Engineer: An exposed loop aspartate marks this site on the target, a short-chain dehydrogenase from Pseudomonadota.

The target sequence is: MSGTLAILGGCGGIGRALFSAAQDAGYAPLVFDLPDSIADHGFPDIPCIPVDATDPHSLAEAAADCPEDLAGLVNLCGFTAPSRPVLGQDAQVWENVLTGNLTSAFHAAQAFAPRIQTGGAMVLTGSGLGHYARPGFGPYAVSKAGIAALTRQLALECAPQLRVNCVAPSAVNTAFLTGGTGRPVDDSALDLDLDAYASAIPLGRIAEAEDVTGPILFLLSDAARYMTGQVLHINGGAYMP

The starting minibinder, of 77 residues, is: GEIFLFKVRVRNKKGRETFIIANRPIDEKEVANLTAEERKGYLESLKQHLEKLFADPIQKMPNLRRIGAETKVLPDN

Predicted complex (target, then binder):
């Protein structure tokens, strides 16, 4: 499969790696991200279109500017909030995470699916935290579990014209782990001891962005032509659902 | 350091305008000893480099037409 590939959240670490890998695979990637993410990342040589993924009008306009024969959509948008127990979580923080991660994925699918060629595909971004729990990640975990459910609904309803699958990575060595998501920075958004975390992973290291881009390109390809509604876990063996 | 932004203004068929944006970090080693005039030349070379990148993305967005371009230098994080 080749052609134009829309990438939301493409200025982040996974998105930058996917841009290069998609070009090498013969796609023409089009990258969309928040204006602040585009300016902040300093990512060289990638033309980016500003979009606000929380605004359905912004997404609809971005999609309308795309060709009607996209090979696919990859939605990499997502962020987390500072660690806090669910029962003490601020309601606005909860709403912001669900809006930014889950509702935006619904809006993006709604806006872009009509632009994807028959036989094309969508890849959504879940998380391991959509399938197991870790203290302090309540709204993030709920949003990523919701993305897995949204993936199944879209896959069923868009078949046979489109395949819709989800990647569920564990921690990836990117600016996301250190707070560089293009949203307002919160110093406590993600506080991981990376060495201790890596030592617990069966494959013995934290994933790099390229560990995720390969599976994404596989899900977009004809090699995955019989896969829809699936969650592909990319976690070094850290958990096995 | 600093980041060089190149913004291409585009317009869709309904008259709505937006930008396609690319950037390149300004290499501190390359600019450390430049005169003001040499710095202008360096920034123009970055613009020309980024300009070449926009031909393909604009061709892939048939509902958009390029109507202008602008540059900006921003502080790095």
């Amino acid at each position: 499969m080749s052609g134009t590939l829309a990438i939301l959240g493409g200025c982040g670490g996974i998105g930058r790696a996917l841009f290069s890998a998609a070009q090498d695979a013969g796609y023409a990637p089009l990258v969309f991200d928040l204006p602040d993410s585009i300016a902040d990342h300093g990512f060289p040589d990638i033309p980016c279109i500003p979009v606000d993924a929380t605004d359905p009008h912004s997404l609809a306009e971005a999609a309308a500017d795309c060709p009607e024969d996209l090979a696919g959509l990859v939605n990499l948008c997502g962020f987390t909030a500072p660690s806090r127990p669910v029962l003490g979580q601020d309601a606005q923080v909860w709403e912001n995470v669900l809006t930014g991660n889950l509702t935006s994925a619904f809006h993006a699918a709604q806006a872009f699916a009509p632009r994807i060629q028959t036989g094309g595909a969508m890849v959504l971004t879940g998380s391991g935290l959509g399938h197991y729990a870790r203290p302090g990640f309540g709204p993030y975990a709920v949003s990523k579990a919701g993305i897995a459910a949204l993936t199944r609904q879209l896959a069923l309803e868009c078949a046979p014209q489109l395949r819709v699958n989800c990647v569920a990575p564990s921690a990836v060595n990117t600016a996301f782990l250190t707070g560089g998501t293009g949203r307002p920075v919160d110093d406590s958004a993600l506080d991981l001891d990376l060495d201790a975390y890596a030592s617990a992973i069966p494959l013995g290291r934290i994933a790099e962005a390229e560990d995720v881009t390969g599976p994404i390109l596989f899900l977009l390809s004809d090699a995955a032509r019989y896969m829809t509604g699936q969650v592909l876990h990319i976690n070094g063996g850290a958990y096995m659902p | 350091g600093e980041i060089f932004l190149f913004k291409v203004r585009v317009r869709n068929k309904k008259g709505r305008e937006t930008f396609i944006i690319a950037n390149r970090p300004i290499d501190e080693k390359e600019v450390a000893n430049l005169t003001a005039e040499e710095r202008k030349g360096y920034l123009e070379s970055l613009k020309q480099h980024l300009e070449k990148l926009f031909a393909d993305p604009i061709q892939k967005m048939p509902n958009l037409r390029r109507i202008g371009a602008e540059t900006k230098v921003l502080p790095d994080n």

Analyst: That is target D45, which meets binder N23, R24, H49 and L53. Nearby, the binder's second strand pairs with the backbone of target C48. All structures and effects here come from comparing computed models of the interface, and none is measured.

Engineer: Does I to L at position 21, with F to V at position 54, make the binder stick better?

Analyst: Yes, predicted binding improves, and this mutant becomes the incumbent. On the second strand, L21 keeps the backbone bond to target C48 and contact with I38, while binder F19 takes over target P50. In the second helix, V54 hardly reaches target P47, where phenylalanine rested. This comparison alone cannot separate the mutations.

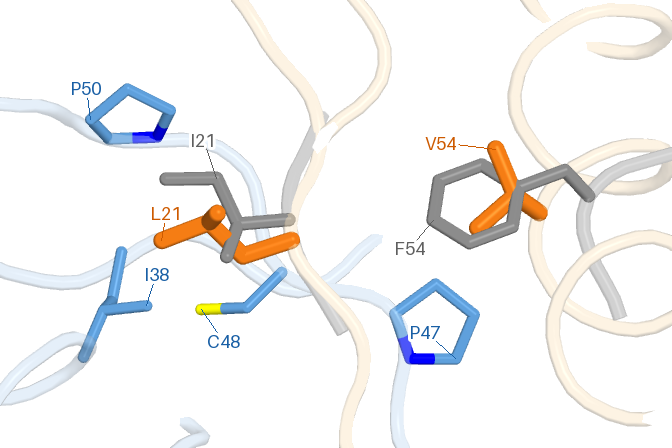
Mutations at 21 and 54, old side chains gray and new orange, with target I38, P47, C48 and P50 blue. Dashes in these pictures mark polar contacts in a single prediction; the text follows the consensus of the predictions, so the two can differ.

Engineer: Does R to N at position 16, with L to R at position 64, make it stickier?

Analyst: No, far less sticky in the prediction, with no reliable placement. Second-strand R16 forms a salt bridge with target E61, and third-strand L64 lies against target D65. Disturbing either could be responsible.

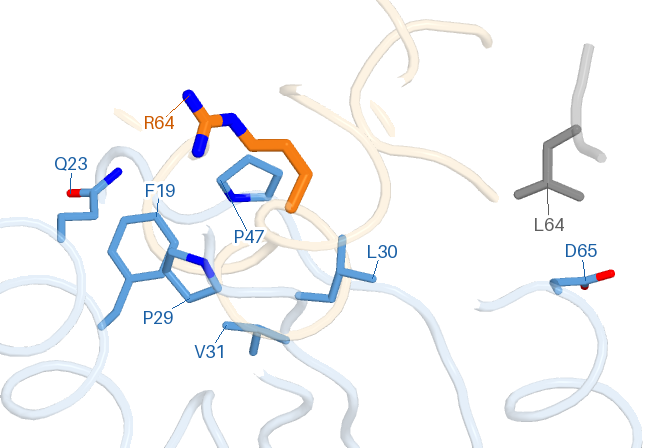
L to R at position 64, overlaid on the incumbent's pose near target L30 and D65.

Engineer: Would it bind better or worse after L to I at position 21?

Analyst: Better, as modelled, and this is the new incumbent. I21 keeps the bond to target C48 and shifts from I38 to G42, while binder L5 and N23 gain contacts with target H41. Isoleucine's branching may suit the strand. Only V54 now differs from the start, so it appears helpful by itself, though its contacts do not explain why.

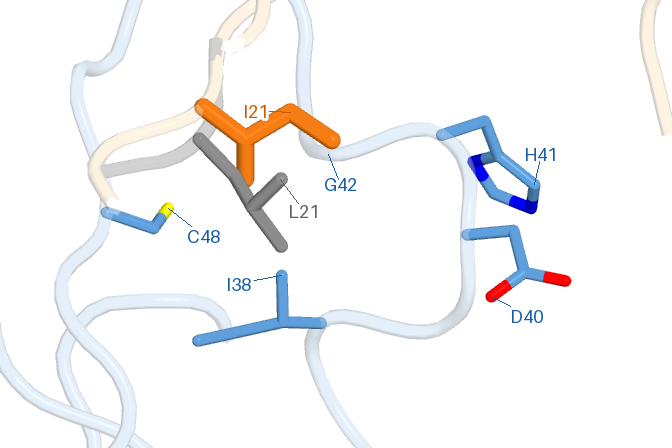
L to I at position 21, with target I38, H41, G42 and C48.

Engineer: Characterise the effect of R to H at position 24.

Analyst: Neutral: computed binding is about the same, so R24 stays. This second-strand position trades a salt bridge with target D45 for a hydrogen bond, suggesting that either polar contact can serve.

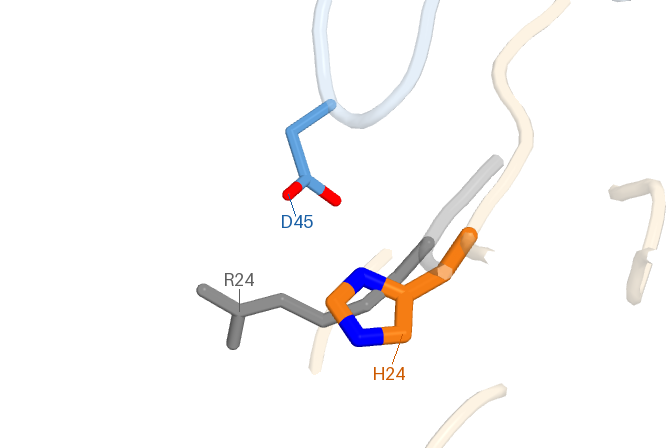
R to H at position 24, with target D45.

Engineer: What verdict would you give K to L at position 60?

Analyst: Favourable; predicted binding goes up, and L60 is carried forward. From the second helix, lysine touches target A28, whereas leucine reaches both A28 and L30. A nonpolar side chain probably suits that greasy patch better. Elsewhere, binder N12 gains a hydrogen bond to target D65, and binder N63 loses one to target A64.

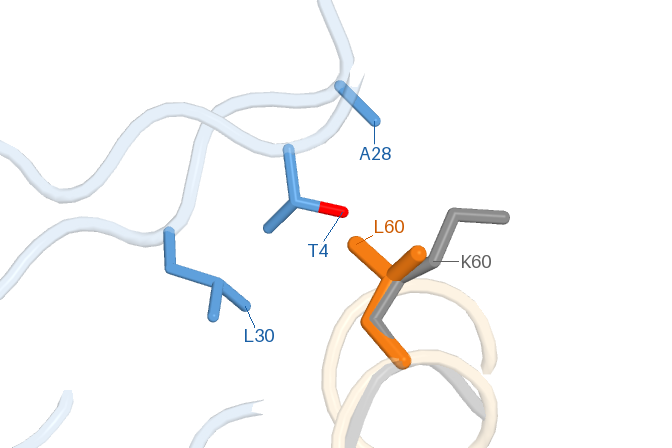
K to L at position 60, with target T4, A28 and L30.

Engineer: How's binding affected by M to R at position 61?

Analyst: Negatively, in the prediction, so M61 stays. Both residues reach from a loop to target L30, I49 and D65, but the mutant loses binder I20's contact with target I49. A charge may sit poorly against those hydrophobic residues, despite the nearby aspartate.

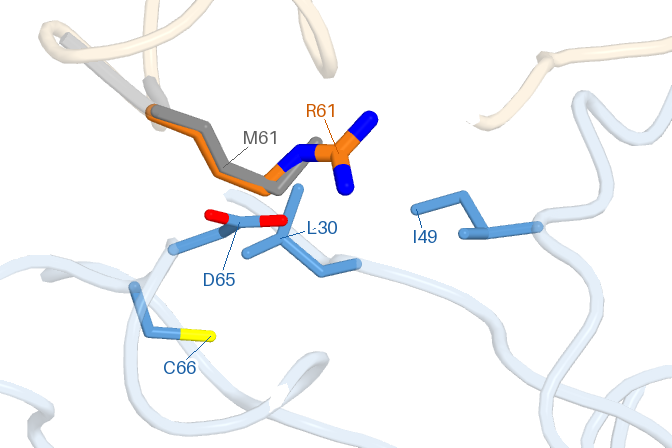
M to R at position 61, with target L30, I49 and D65.

Engineer: Does P to I at position 25 make the binder stick better?

Analyst: No, expected binding is far worse, and the mutant has no dependable pose. Second-strand P25 rests against target P44. Its ring may provide both a close fit and a backbone restraint that isoleucine lacks.

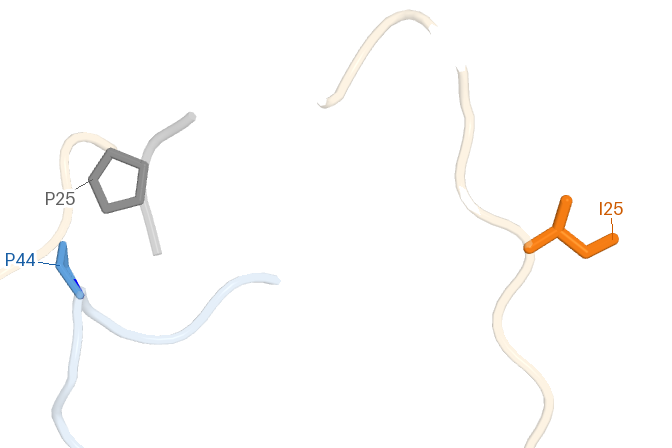
P to I at position 25, overlaid on the incumbent's pose near target P44.

Engineer: Is it stickier with L to S at position 5 and F to V at position 19?

Analyst: No, much less sticky as modelled, and its placement is uncertain. In the incumbent, first-strand L5 touches target H41 and second-strand F19 covers target P50. Both replacements are smaller and plausibly remove packing, but their shares are unknown.

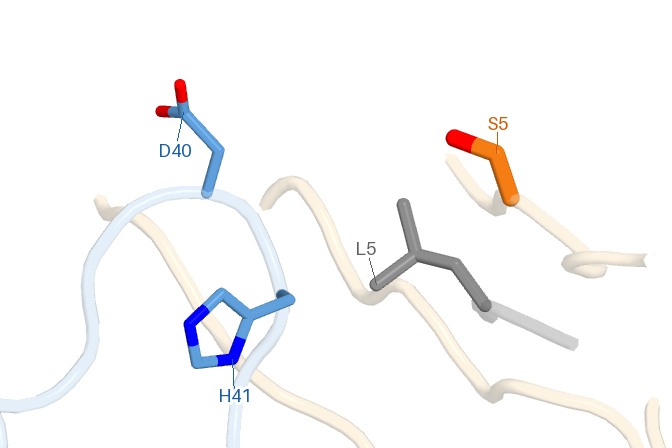
L to S at position 5, overlaid on the incumbent's pose near target D40 and H41.

Engineer: Better or worse after I to R at position 20?

Analyst: Far worse, apparently: the prediction finds no convincing bound arrangement. Second-strand I20 sits against target P47 and I49, a nonpolar surface that probably cannot accommodate a long, charged side chain there.

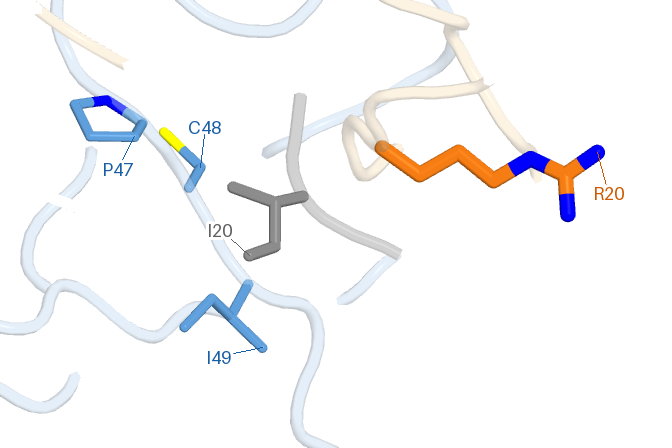
I to R at position 20, overlaid on the incumbent's pose near target P47, C48 and I49.

Engineer: Characterise R to Q at position 16 together with F to M at position 19.

Analyst: Unfavourable: predicted binding suffers greatly, leaving no trustworthy pose. The incumbent's R16 forms salt bridges with target E61 and D65, which neutral glutamine cannot do. Methionine also removes the ring over target P50. Either loss could matter.

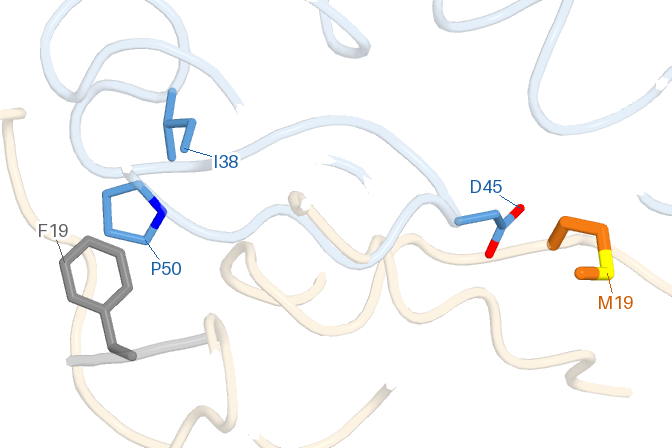
F to M at position 19, overlaid on the incumbent's pose near target I38, D45 and P50.

Engineer: Your verdict on I to Y at position 3, with F to V at position 19?

Analyst: Unfavourable; computed binding drops steeply, and the docking is unresolved. First-strand I3 touches target H41, where tyrosine might be too bulky, while valine might cover target P50 poorly. Neither mutant containing V19 isolates its effect.

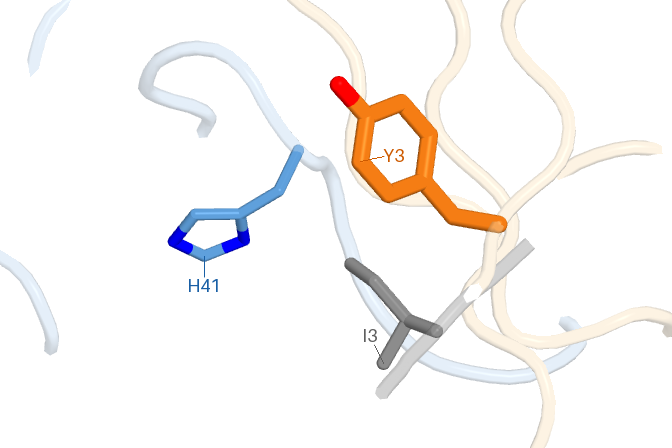
I to Y at position 3, overlaid on the incumbent's pose near target H41.

Engineer: How's binding affected by F to Y at position 19 and I to N at position 21?

Analyst: Very negatively, by prediction, with no settled pose. Tyrosine adds a hydroxyl to the ring that meets target P50. Asparagine replaces an isoleucine lying against target H41 and G42, and might unsettle the strand pairing with C48. The cause could be either or both.

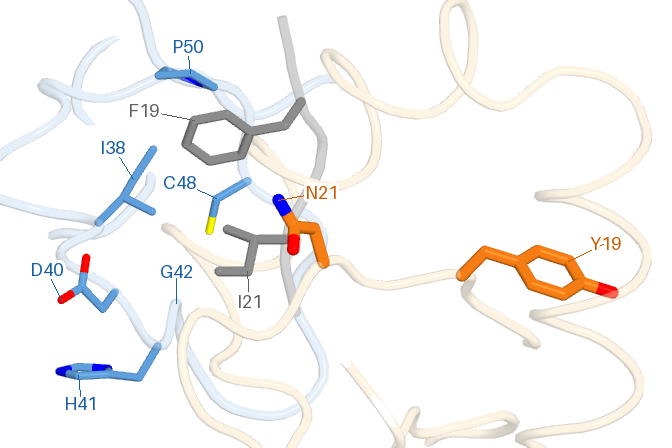
Mutations at 19 and 21, overlaid on the incumbent's pose near target H41, G42, C48 and P50.

Engineer: Does R to E at position 16, with N to R at position 23, make it stick better?

Analyst: No, modelled binding is far worse. E16 puts a negative charge beside target E61, replacing attraction with likely repulsion. Second-strand N23 hydrogen-bonds to the target backbone at H41, G42, F43 and D45, whereas R23 bonds to A39 instead. Binder I3 and L5 also lose target H41.

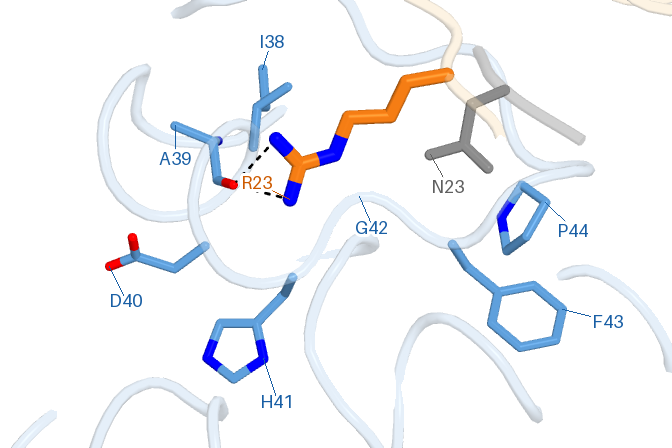
N to R at position 23, with target A39, H41, G42 and F43.

Engineer: Is it stickier with F to I at position 19 and L to M at position 60?

Analyst: No, about equally sticky in the prediction, so the incumbent stays. I19 still covers target P50, and M60 keeps target A28 and L30 while adding P29. An aromatic ring at 19 seems dispensable, at least in this pairing.

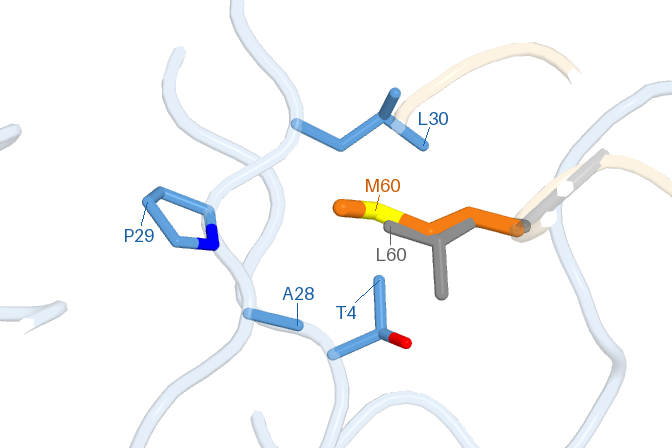
L to M at position 60, with target A28, P29 and L30.

Engineer: Better or worse after L to G at position 5 and N to D at position 12?

Analyst: Much worse, as computed, with no credible placement. Both lie on the first strand. Glycine removes the side chain touching target H41 and may loosen the strand, while aspartate could repel target D65, which N12 hydrogen-bonds to. Their effects cannot be separated.

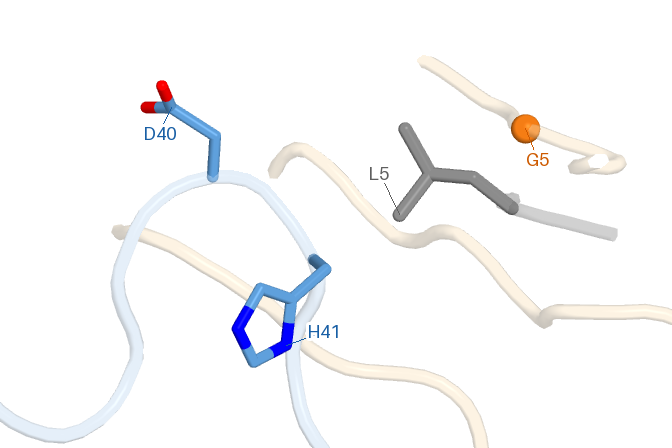
L to G at position 5, overlaid on the incumbent's pose near target D40 and H41.

Engineer: Characterise N to R at position 23 alone.

Analyst: Unfavourable: predicted binding suffers. R23 keeps the backbone bond to target D45 and reaches I38 and A39, but gives up the bonds to H41, G42 and F43. Binder I3, L5 and I20 lose contacts too. Compact asparagine seems to fit this loop better. The loss is larger when E16 accompanies R23, suggesting that the charge reversal adds harm.

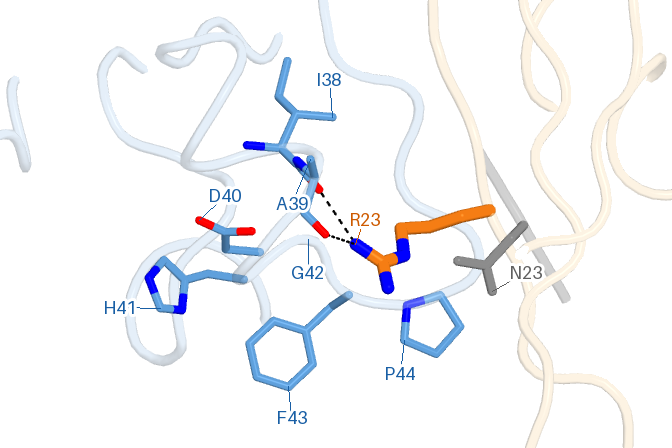
N to R at position 23, with target I38, A39, H41, G42 and F43.

Engineer: Which design is best overall?

Analyst: The incumbent carrying F to V at position 54 and K to L at position 60. It is predicted to bind far better than the start, with a confidently modelled interface.

Its sequence is: GEIFLFKVRVRNKKGRETFIIANRPIDEKEVANLTAEERKGYLESLKQHLEKLVADPIQLMPNLRRIGAETKVLPDN

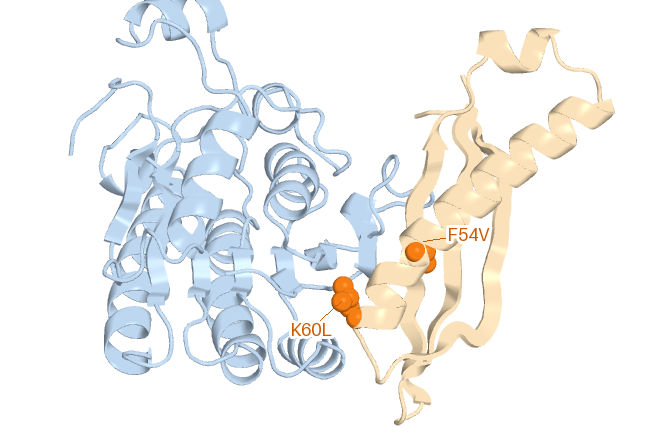
The whole final complex, target pale blue and binder pale orange, with side chains that differ from the start as orange spheres.

Engineer: What does this target want from a binder?

Analyst: The predictions favour a strand paired with target C48, carrying nonpolar side chains at binder positions 19 to 21, with isoleucine at 20 and 21. Along the target loop from H41 to D45, they favour binder N23, P25 and a polar partner for D45 at 24, probably supported by I3 and L5.

Target E61 and D65 appear to want a positive residue at binder 16, while the patch around target L30 suits leucine or perhaps methionine at 60 and methionine at 61. Valine is preferred to phenylalanine at 54. The predictions argue against arginine at 20, 23 or 61 and isoleucine at 25. Less certainly, since the evidence comes from paired mutations, they discourage shrinking binder L5 or removing the positive charge at 16.